The target was a single-stranded DNA-binding protein from Bacillaceae, with this sequence: MLNQVTLIGRLTKDPDLMFTNSGVAYVKLFLAVQRPFKNNEGVNDVDFIPCTIWRKRAENTANYCHKGSLVAVTGRIQIRQFTNKEEEKVFVTEVVGEDLRFLKLESSRRQQEQKQQQTANQTP

The starting binder was a 112-residue nanobody: EVQLVESGGGLVQAGGSLRLSCVASGIISGNSALAWYRQPPGNERDWVATIHKTKTFYADSVKGRFTVSRDNAKNTLYLQMNSLEPEDTATYYCWDFSNDIWGQGTLVTVSS

Here is the predicted structure of the unmutated complex.
Amino acid sequence: MLNQVTLIGRLTKDPDLMFTNSGVAYVKLFLAVQRPFKNNEGVNDVDFIPCTIWRKRAENTANYCHKGSLVAVTGRIQIRQFTNKEEEKVFVTEVVGEDLRFLKLESSRRQQEQKQQQTANQTP
Amino acid sequence: EVQLVESGGGLVQAGGSLRLSCVASGIISGNSALAWYRQPPGNERDWVATIHKTKTFYADSVKGRFTVSRDNAKNTLYLQMNSLEPEDTATYYCWDFSNDIWGQGTLVTVSS
Repeated sequence: MLNQVTLIGRLTKDPDLMFTNSGVAYVKLFLAVQRPFKNNEGVNDVDFIPCTIWRKRAENTANYCHKGSLVAVTGRIQIRQFTNKEEEKVFVTEVVGEDLRFLKLESSRRQQEQKQQQTANQTP
Repeated sequence: EVQLVESGGGLVQAGGSLRLSCVASGIISGNSALAWYRQPPGNERDWVATIHKTKTFYADSVKGRFTVSRDNAKNTLYLQMNSLEPEDTATYYCWDFSNDIWGQGTLVTVSS
């Protein structure tokens, strides 16, 4: 059986490392994924896809990503079911991330390093 | 390679306190999540507490009695254990999430 998804998008918030009651590390995040077409307003709509990253990858995500980080998430779709206040069954679709890769632009890192050097040299 | 060494275990009466230390032999990133686990006699390892950056997390069984902290300058993780109960008897281990490295453990025995 096959259940696999790959997404490229940006984090909507700084990721926070969390732990279950049994000590398992995780991060819950929304991945902003732009649709490849414009709507009637001339704007590409964005889907906010809920993802859960577990264990070591969660720690790496929390340590090295921030709001706006561009990442690739590979994983599987999981459907969770719970009963709401009105006793109706609610189904929530989420991605369980099996891998997360930082998609860094080399120029961005070099620009930050150059700014730090320039600031240090210009500081009295 | 980084190695972790726990200390501070021993025999203590119920209601007493102990402070455990875990010293790293190498540099541990300030961003590494560090945790305490314990293994009661004849049982599996159970999570106790985790610290990541400034956030701390505790198992329900130790909340309000145990405090985890770290001193990055000394490369040391601490566990302050108060109001100890016989059920807290275990070998306590520290764990570095980033490197998947465990210490050798320190035995804590809480007598009635």

The site joined a strand-and-loop stretch of the target, D16 to A25, with a mostly helical one, R55 to Y64. Numbering is sequential along each chain, with no antibody scheme. All structures were modelled, and all binding effects were computed from them rather than measured. Each round was compared with the parent sequence, the best design up to that point.

Round 1 tried N31→S/F97→V, in CDR1 and CDR3. The starting nanobody had no reliable placement on the target, so neither old residue had assignable contacts. The variant underperformed in silico. It too lacked a dependable pose, leaving the loss unexplained.

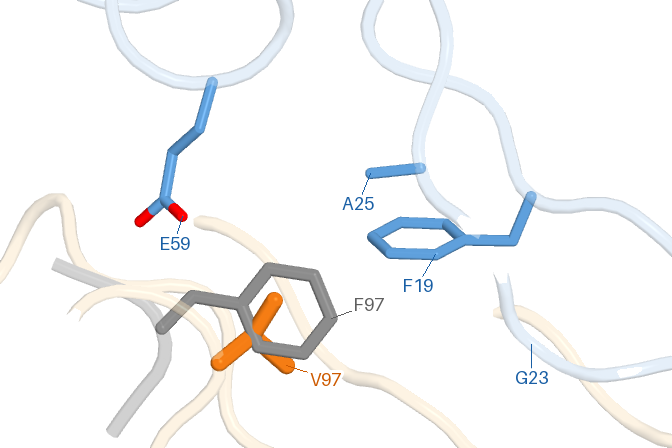
F97→V near target F19, G23, A25 and E59, with the old side chain gray, the new one orange and the target blue. Each close-up shows one of several predicted models, with close polar atoms joined by dashes; only those that persist from model to model count as bonds in the text.

Round 2 made F57→Y/N99→D, in CDR2 and CDR3, again with no known contacts to start from. Computed binding went down. The added hydroxyl and negative charge brought no settled pose from which to infer a cause.

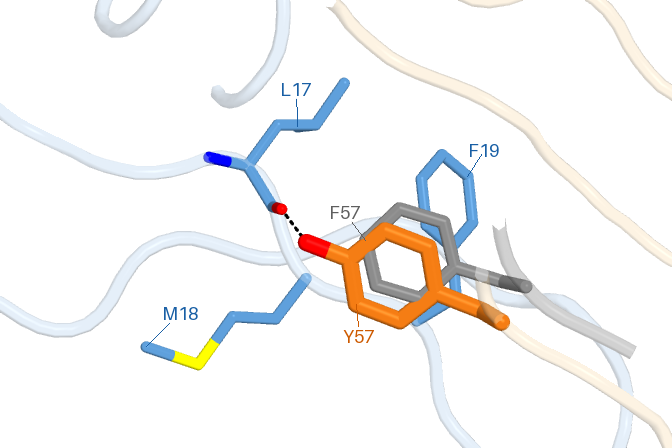
F57→Y beside target L17, M18 and F19.

Round 3 introduced N31→M/T50→S, at CDR1 and CDR2 positions whose partners were likewise unknown. The pair was predicted to boost binding and entered the parent sequence. A pose emerged: M31 lay against target N63 and Y64, with a backbone hydrogen bond to N63, while S50 met target F19. A flexible hydrophobic chain plausibly suited the tyrosine ring, and losing threonine's methyl may have made room for F19, though neither swap was tested alone.

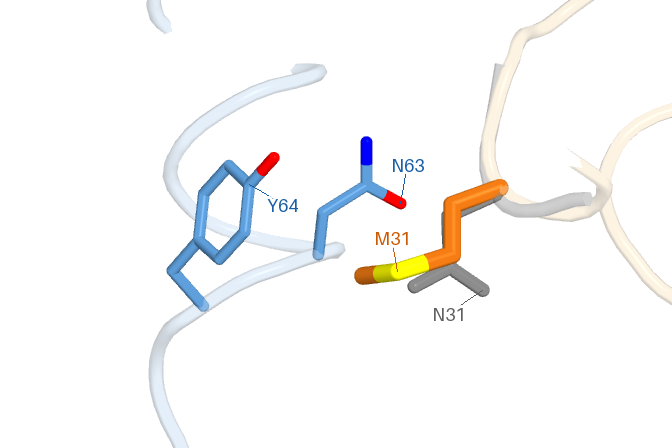
N31→M beside target N63 and Y64.

Round 4, M31→V/F57→Y, replaced that methionine and a ring resting on target M18 and F19. This was a far poorer predicted binder, with no trustworthy pose. Short, β-branched valine may have failed to reach target Y64.

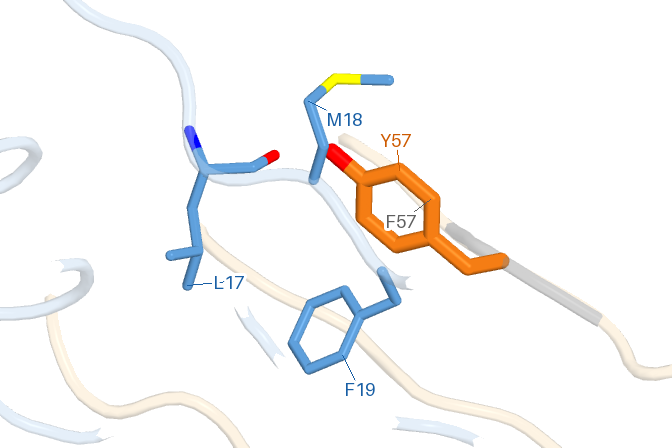
F57→Y overlaid on the earlier pose, near target L17, M18 and F19.

In round 5, S32→Y/S98→L, the old S32 only grazed target E59, whereas S98 in CDR3 hydrogen-bonded to E59 and, through its backbone, to target K56. Computed binding fell sharply and the placement became uncertain. Leucine cannot replace serine's hydroxyl bond, and either larger residue may have crowded the helix.

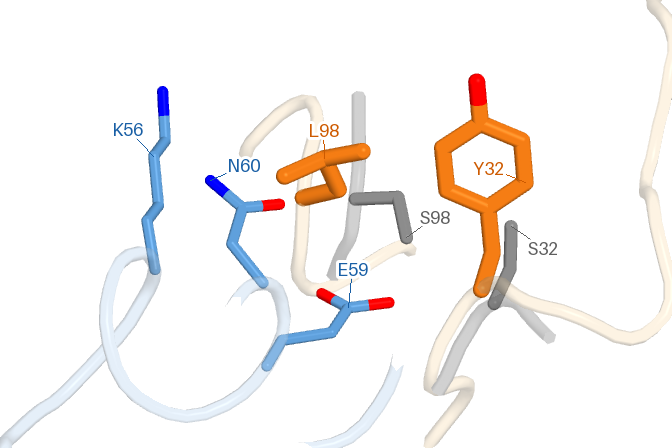
S32→Y/S98→L near target K56, E59 and N60.

Round 6 tested A33→Y/S98→Y, changing the same serine and a CDR1 alanine whose backbone bonded to target E59. The variant was predicted to bind much worse and could not be placed reliably. Aromatic rings were probably too bulky where the binder's main chain approached the helix.

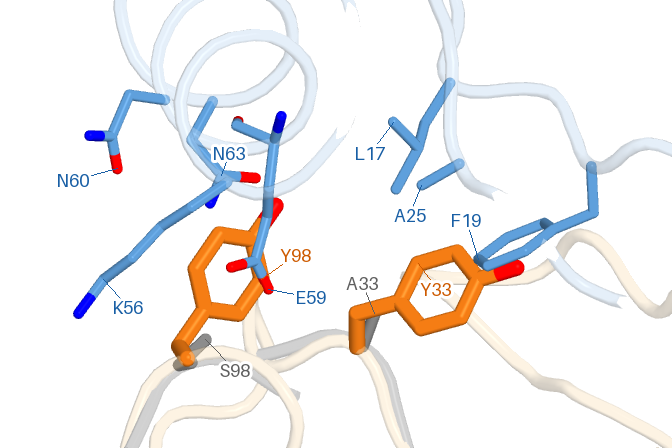
A33→Y/S98→Y overlaid on the earlier pose, near target residues including F19, K56 and E59.

Round 7 made S50→F/F97→P. S50 had touched target F19, and F97 had spanned target A25, R55, K56 and E59. The pair underperformed heavily in silico, leaving no clear pose. Phenylalanine may have overfilled the space beside F19, or proline may have distorted CDR3.

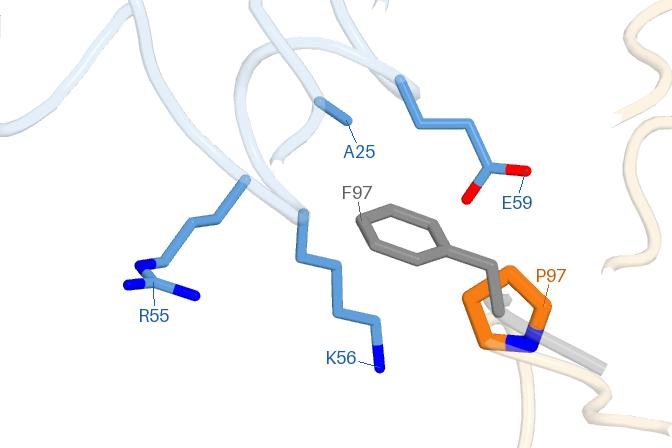
F97→P overlaid on the earlier pose, near target A25, R55, K56 and E59.

Round 8, M31→Y/S98→N, altered the contacts with target N63 and Y64 at one end of the helix and K56 and E59 at the other. It was predicted to diminish binding. No dependable pose remained, so a poor fit of the rigid ring or the larger amide was only a possibility.

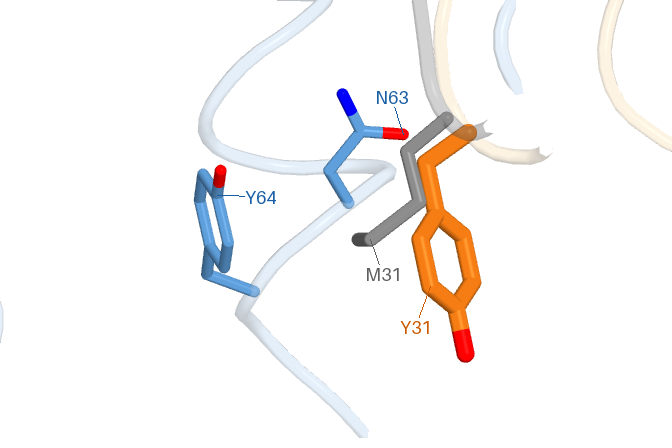
M31→Y beside target N63 and Y64.

Round 9 tried M31→F/A33→N, where methionine had leaned on target N63 and Y64 and alanine's backbone had bonded to target E59. Computed binding went down steeply. The pose was again unresolved, perhaps because a bulkier CDR1 could not sit against the helix.

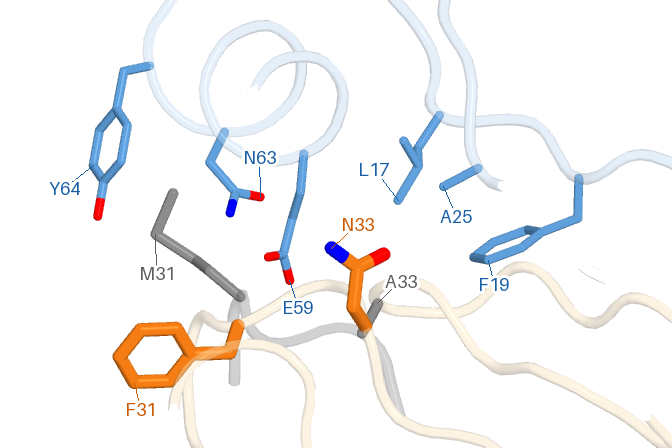
M31→F/A33→N overlaid on the earlier pose, near target residues including E59, N63 and Y64.

Round 10, F57→Y/F97→D, changed the rings lying on target M18 and F19 and on the patch around target E59. Predicted binding was about unchanged, and the parent sequence stayed. Y57 kept F19 and hydrogen-bonded to the backbone of target L17, while D97 touched only E59, bringing like charges together. The new bond may have offset that repulsion.

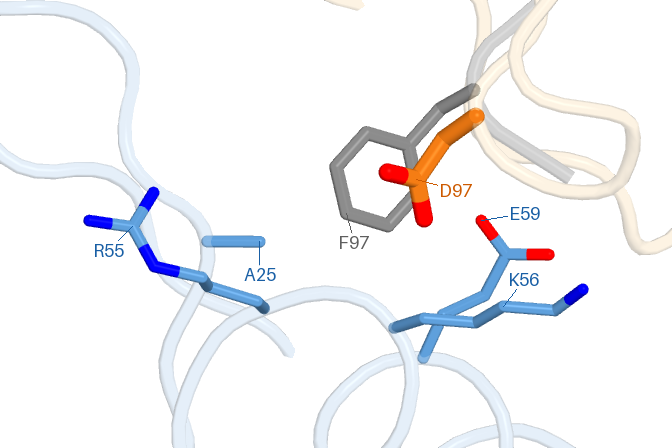
F97→D near target A25, R55, K56 and E59.

Round 11 applied F97→Y/S98→R to the CDR3 neighbours that both contacted target K56 and E59. Computed binding held roughly level, and neither swap was kept. Y97 lay against target F19 and A25 and bonded to the backbone of G23. R98 retained only the backbone bond to K56, so tyrosine's gains may have compensated for losing E59.

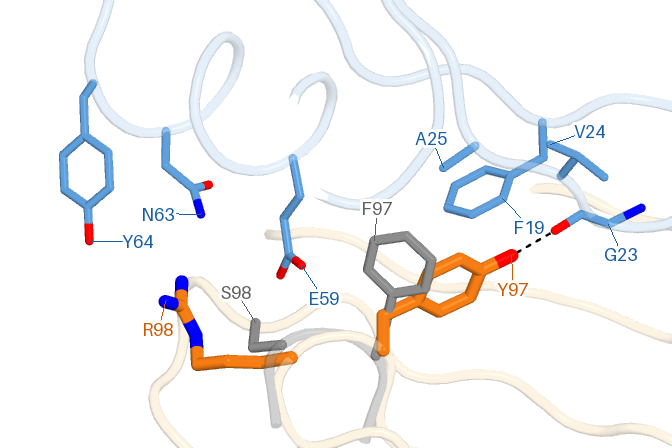
F97→Y/S98→R near target residues including F19, G23, A25 and E59.

Round 12 made G30→P/M31→L in CDR1. G30 had no lasting target contact, while M31 rested on target N63 and Y64. The variant outperformed the parent sequence in silico and replaced it. L31 reproduced methionine's contacts and P30 added none, so contacts did not explain the gain. Proline may have stiffened the loop, or leucine may have lost less flexibility on binding.

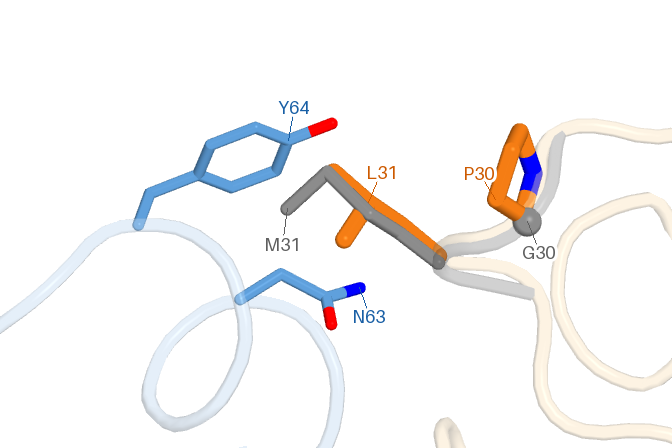
G30→P/M31→L near target N63 and Y64.

Round 13 tested K55→R/F97→L. Binder K55, in CDR2, had formed a salt bridge with target D16, and F97 had covered target A25, R55, K56 and E59. The result was a better predicted binder, and both swaps were carried forward. The new arginine kept the bridge, lay against D16 and hydrogen-bonded to the backbone of target L17, while L97 touched only E59. Guanidinium's extra hydrogen-bond donors offered a plausible reason, though that swap was not isolated.

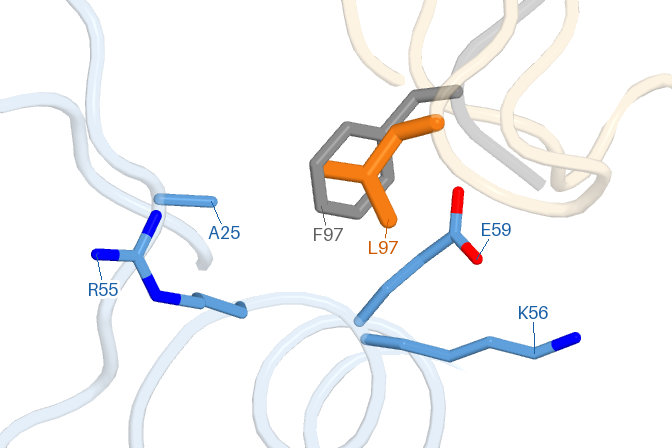
F97→L near target A25, R55, K56 and E59.

Round 14, L31→I/F57→H, exchanged the leucine on target N63 and Y64 and the ring on target M18 and F19. It was predicted to diminish binding greatly. I31 lost Y64 and the backbone bond to N63, and H57 gave up F19 while bonding to target D16. Binder Y37, H52 and K53 gained contacts with target G23, A62 and N63 respectively, and binder W47 left target S22. The interface seemed to have shifted at the expense of hydrophobic contact with the target's rings.

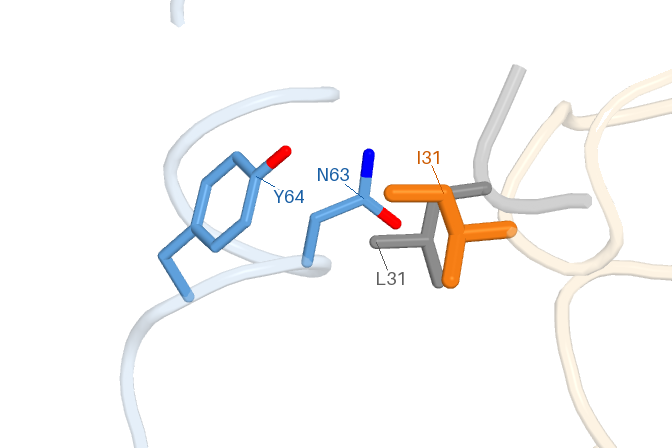
L31→I beside target N63 and Y64.

Round 15 tried L97→F/S98→A, where leucine had touched target E59 and serine had bonded to target K56 and E59. Computed binding dropped a long way. F97 regained most of its earlier contacts, but A98 merely brushed K56 and E59, making the lost hydrogen bonds the likelier cause.

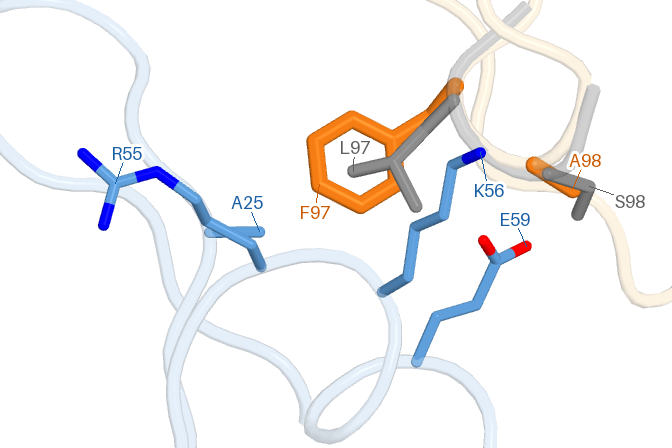
L97→F/S98→A near target A25, R55, K56 and E59.

Round 16, S50→E/S98→D, put acids in place of the serines facing target F19 and target K56 and E59. The variant was predicted to bind far worse and had no credible pose. Burying a charge against F19 and setting another beside E59 could both have been costly.

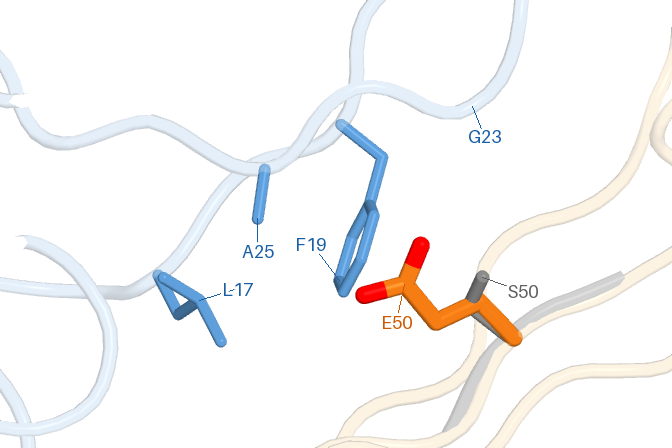
S50→E overlaid on the earlier pose, near target L17, F19, G23 and A25.

Round 17 made F57→V/S98→Q, replacing the ring on target M18 and F19 and the serine bonded to target K56 and E59. It underperformed by a wide margin in silico. V57 reached only F19, and Q98 kept only the backbone bond to K56. Valine was probably too small to cover M18, and glutamine too long to bond as serine had.

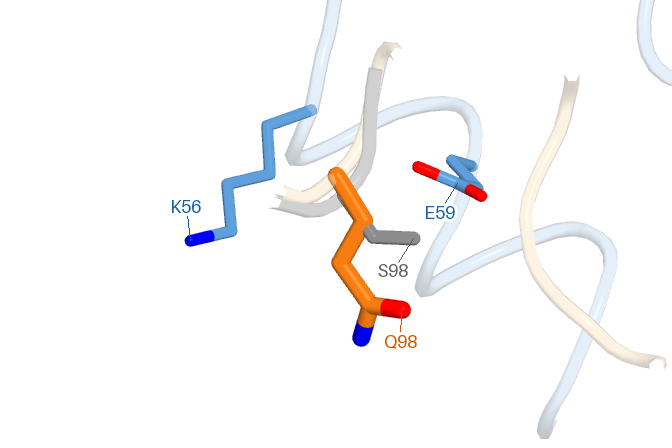
S98→Q beside target K56 and E59.

The best design came from round 13 and carried G30→P/N31→L/T50→S/K55→R/F97→L. It was a far better predicted binder than the start, with a moderately confident modelled interface. Its sequence was: EVQLVESGGGLVQAGGSLRLSCVASGIISPLSALAWYRQPPGNERDWVASIHKTRTFYADSVKGRFTVSRDNAKNTLYLQMNSLEPEDTATYYCWDLSNDIWGQGTLVTVSS

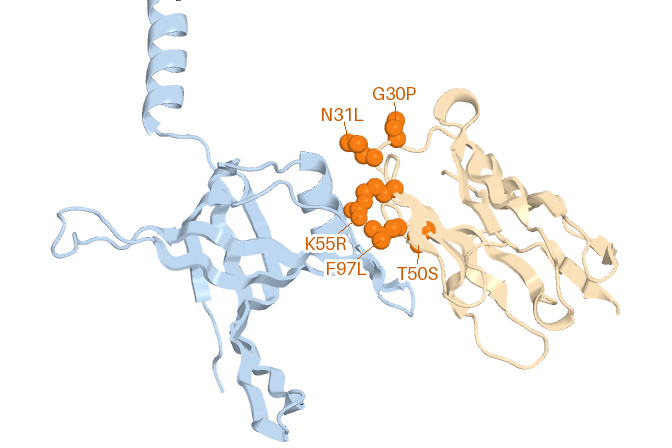
The final complex, with the target pale blue, the binder pale orange and side chains changed from the start as orange spheres.

Along the target's helix, the predictions favored leucine or methionine at binder position 31, against N63 and Y64, and serine at 98, bonded to K56 and E59. Binder A33, H52 and K53 added hydrogen bonds to target E59, N63 and A62 respectively. Along the strand and loops, they favored an aromatic ring at binder 57 and a small serine at 50, joining framework W47 around target F19, with arginine at binder 55 facing target D16. Binder 97 was more tolerant, with leucine in the best design.

Because swaps came in pairs, individual effects remained inferences. The predictions argued against β-branched or aromatic residues at binder 31, bulk at 32 and 33, bulk or negative charge at 50, valine or histidine at 57, and proline at 97. Above all they favored keeping S98: every replacement accompanied a loss, except arginine paired with tyrosine at 97.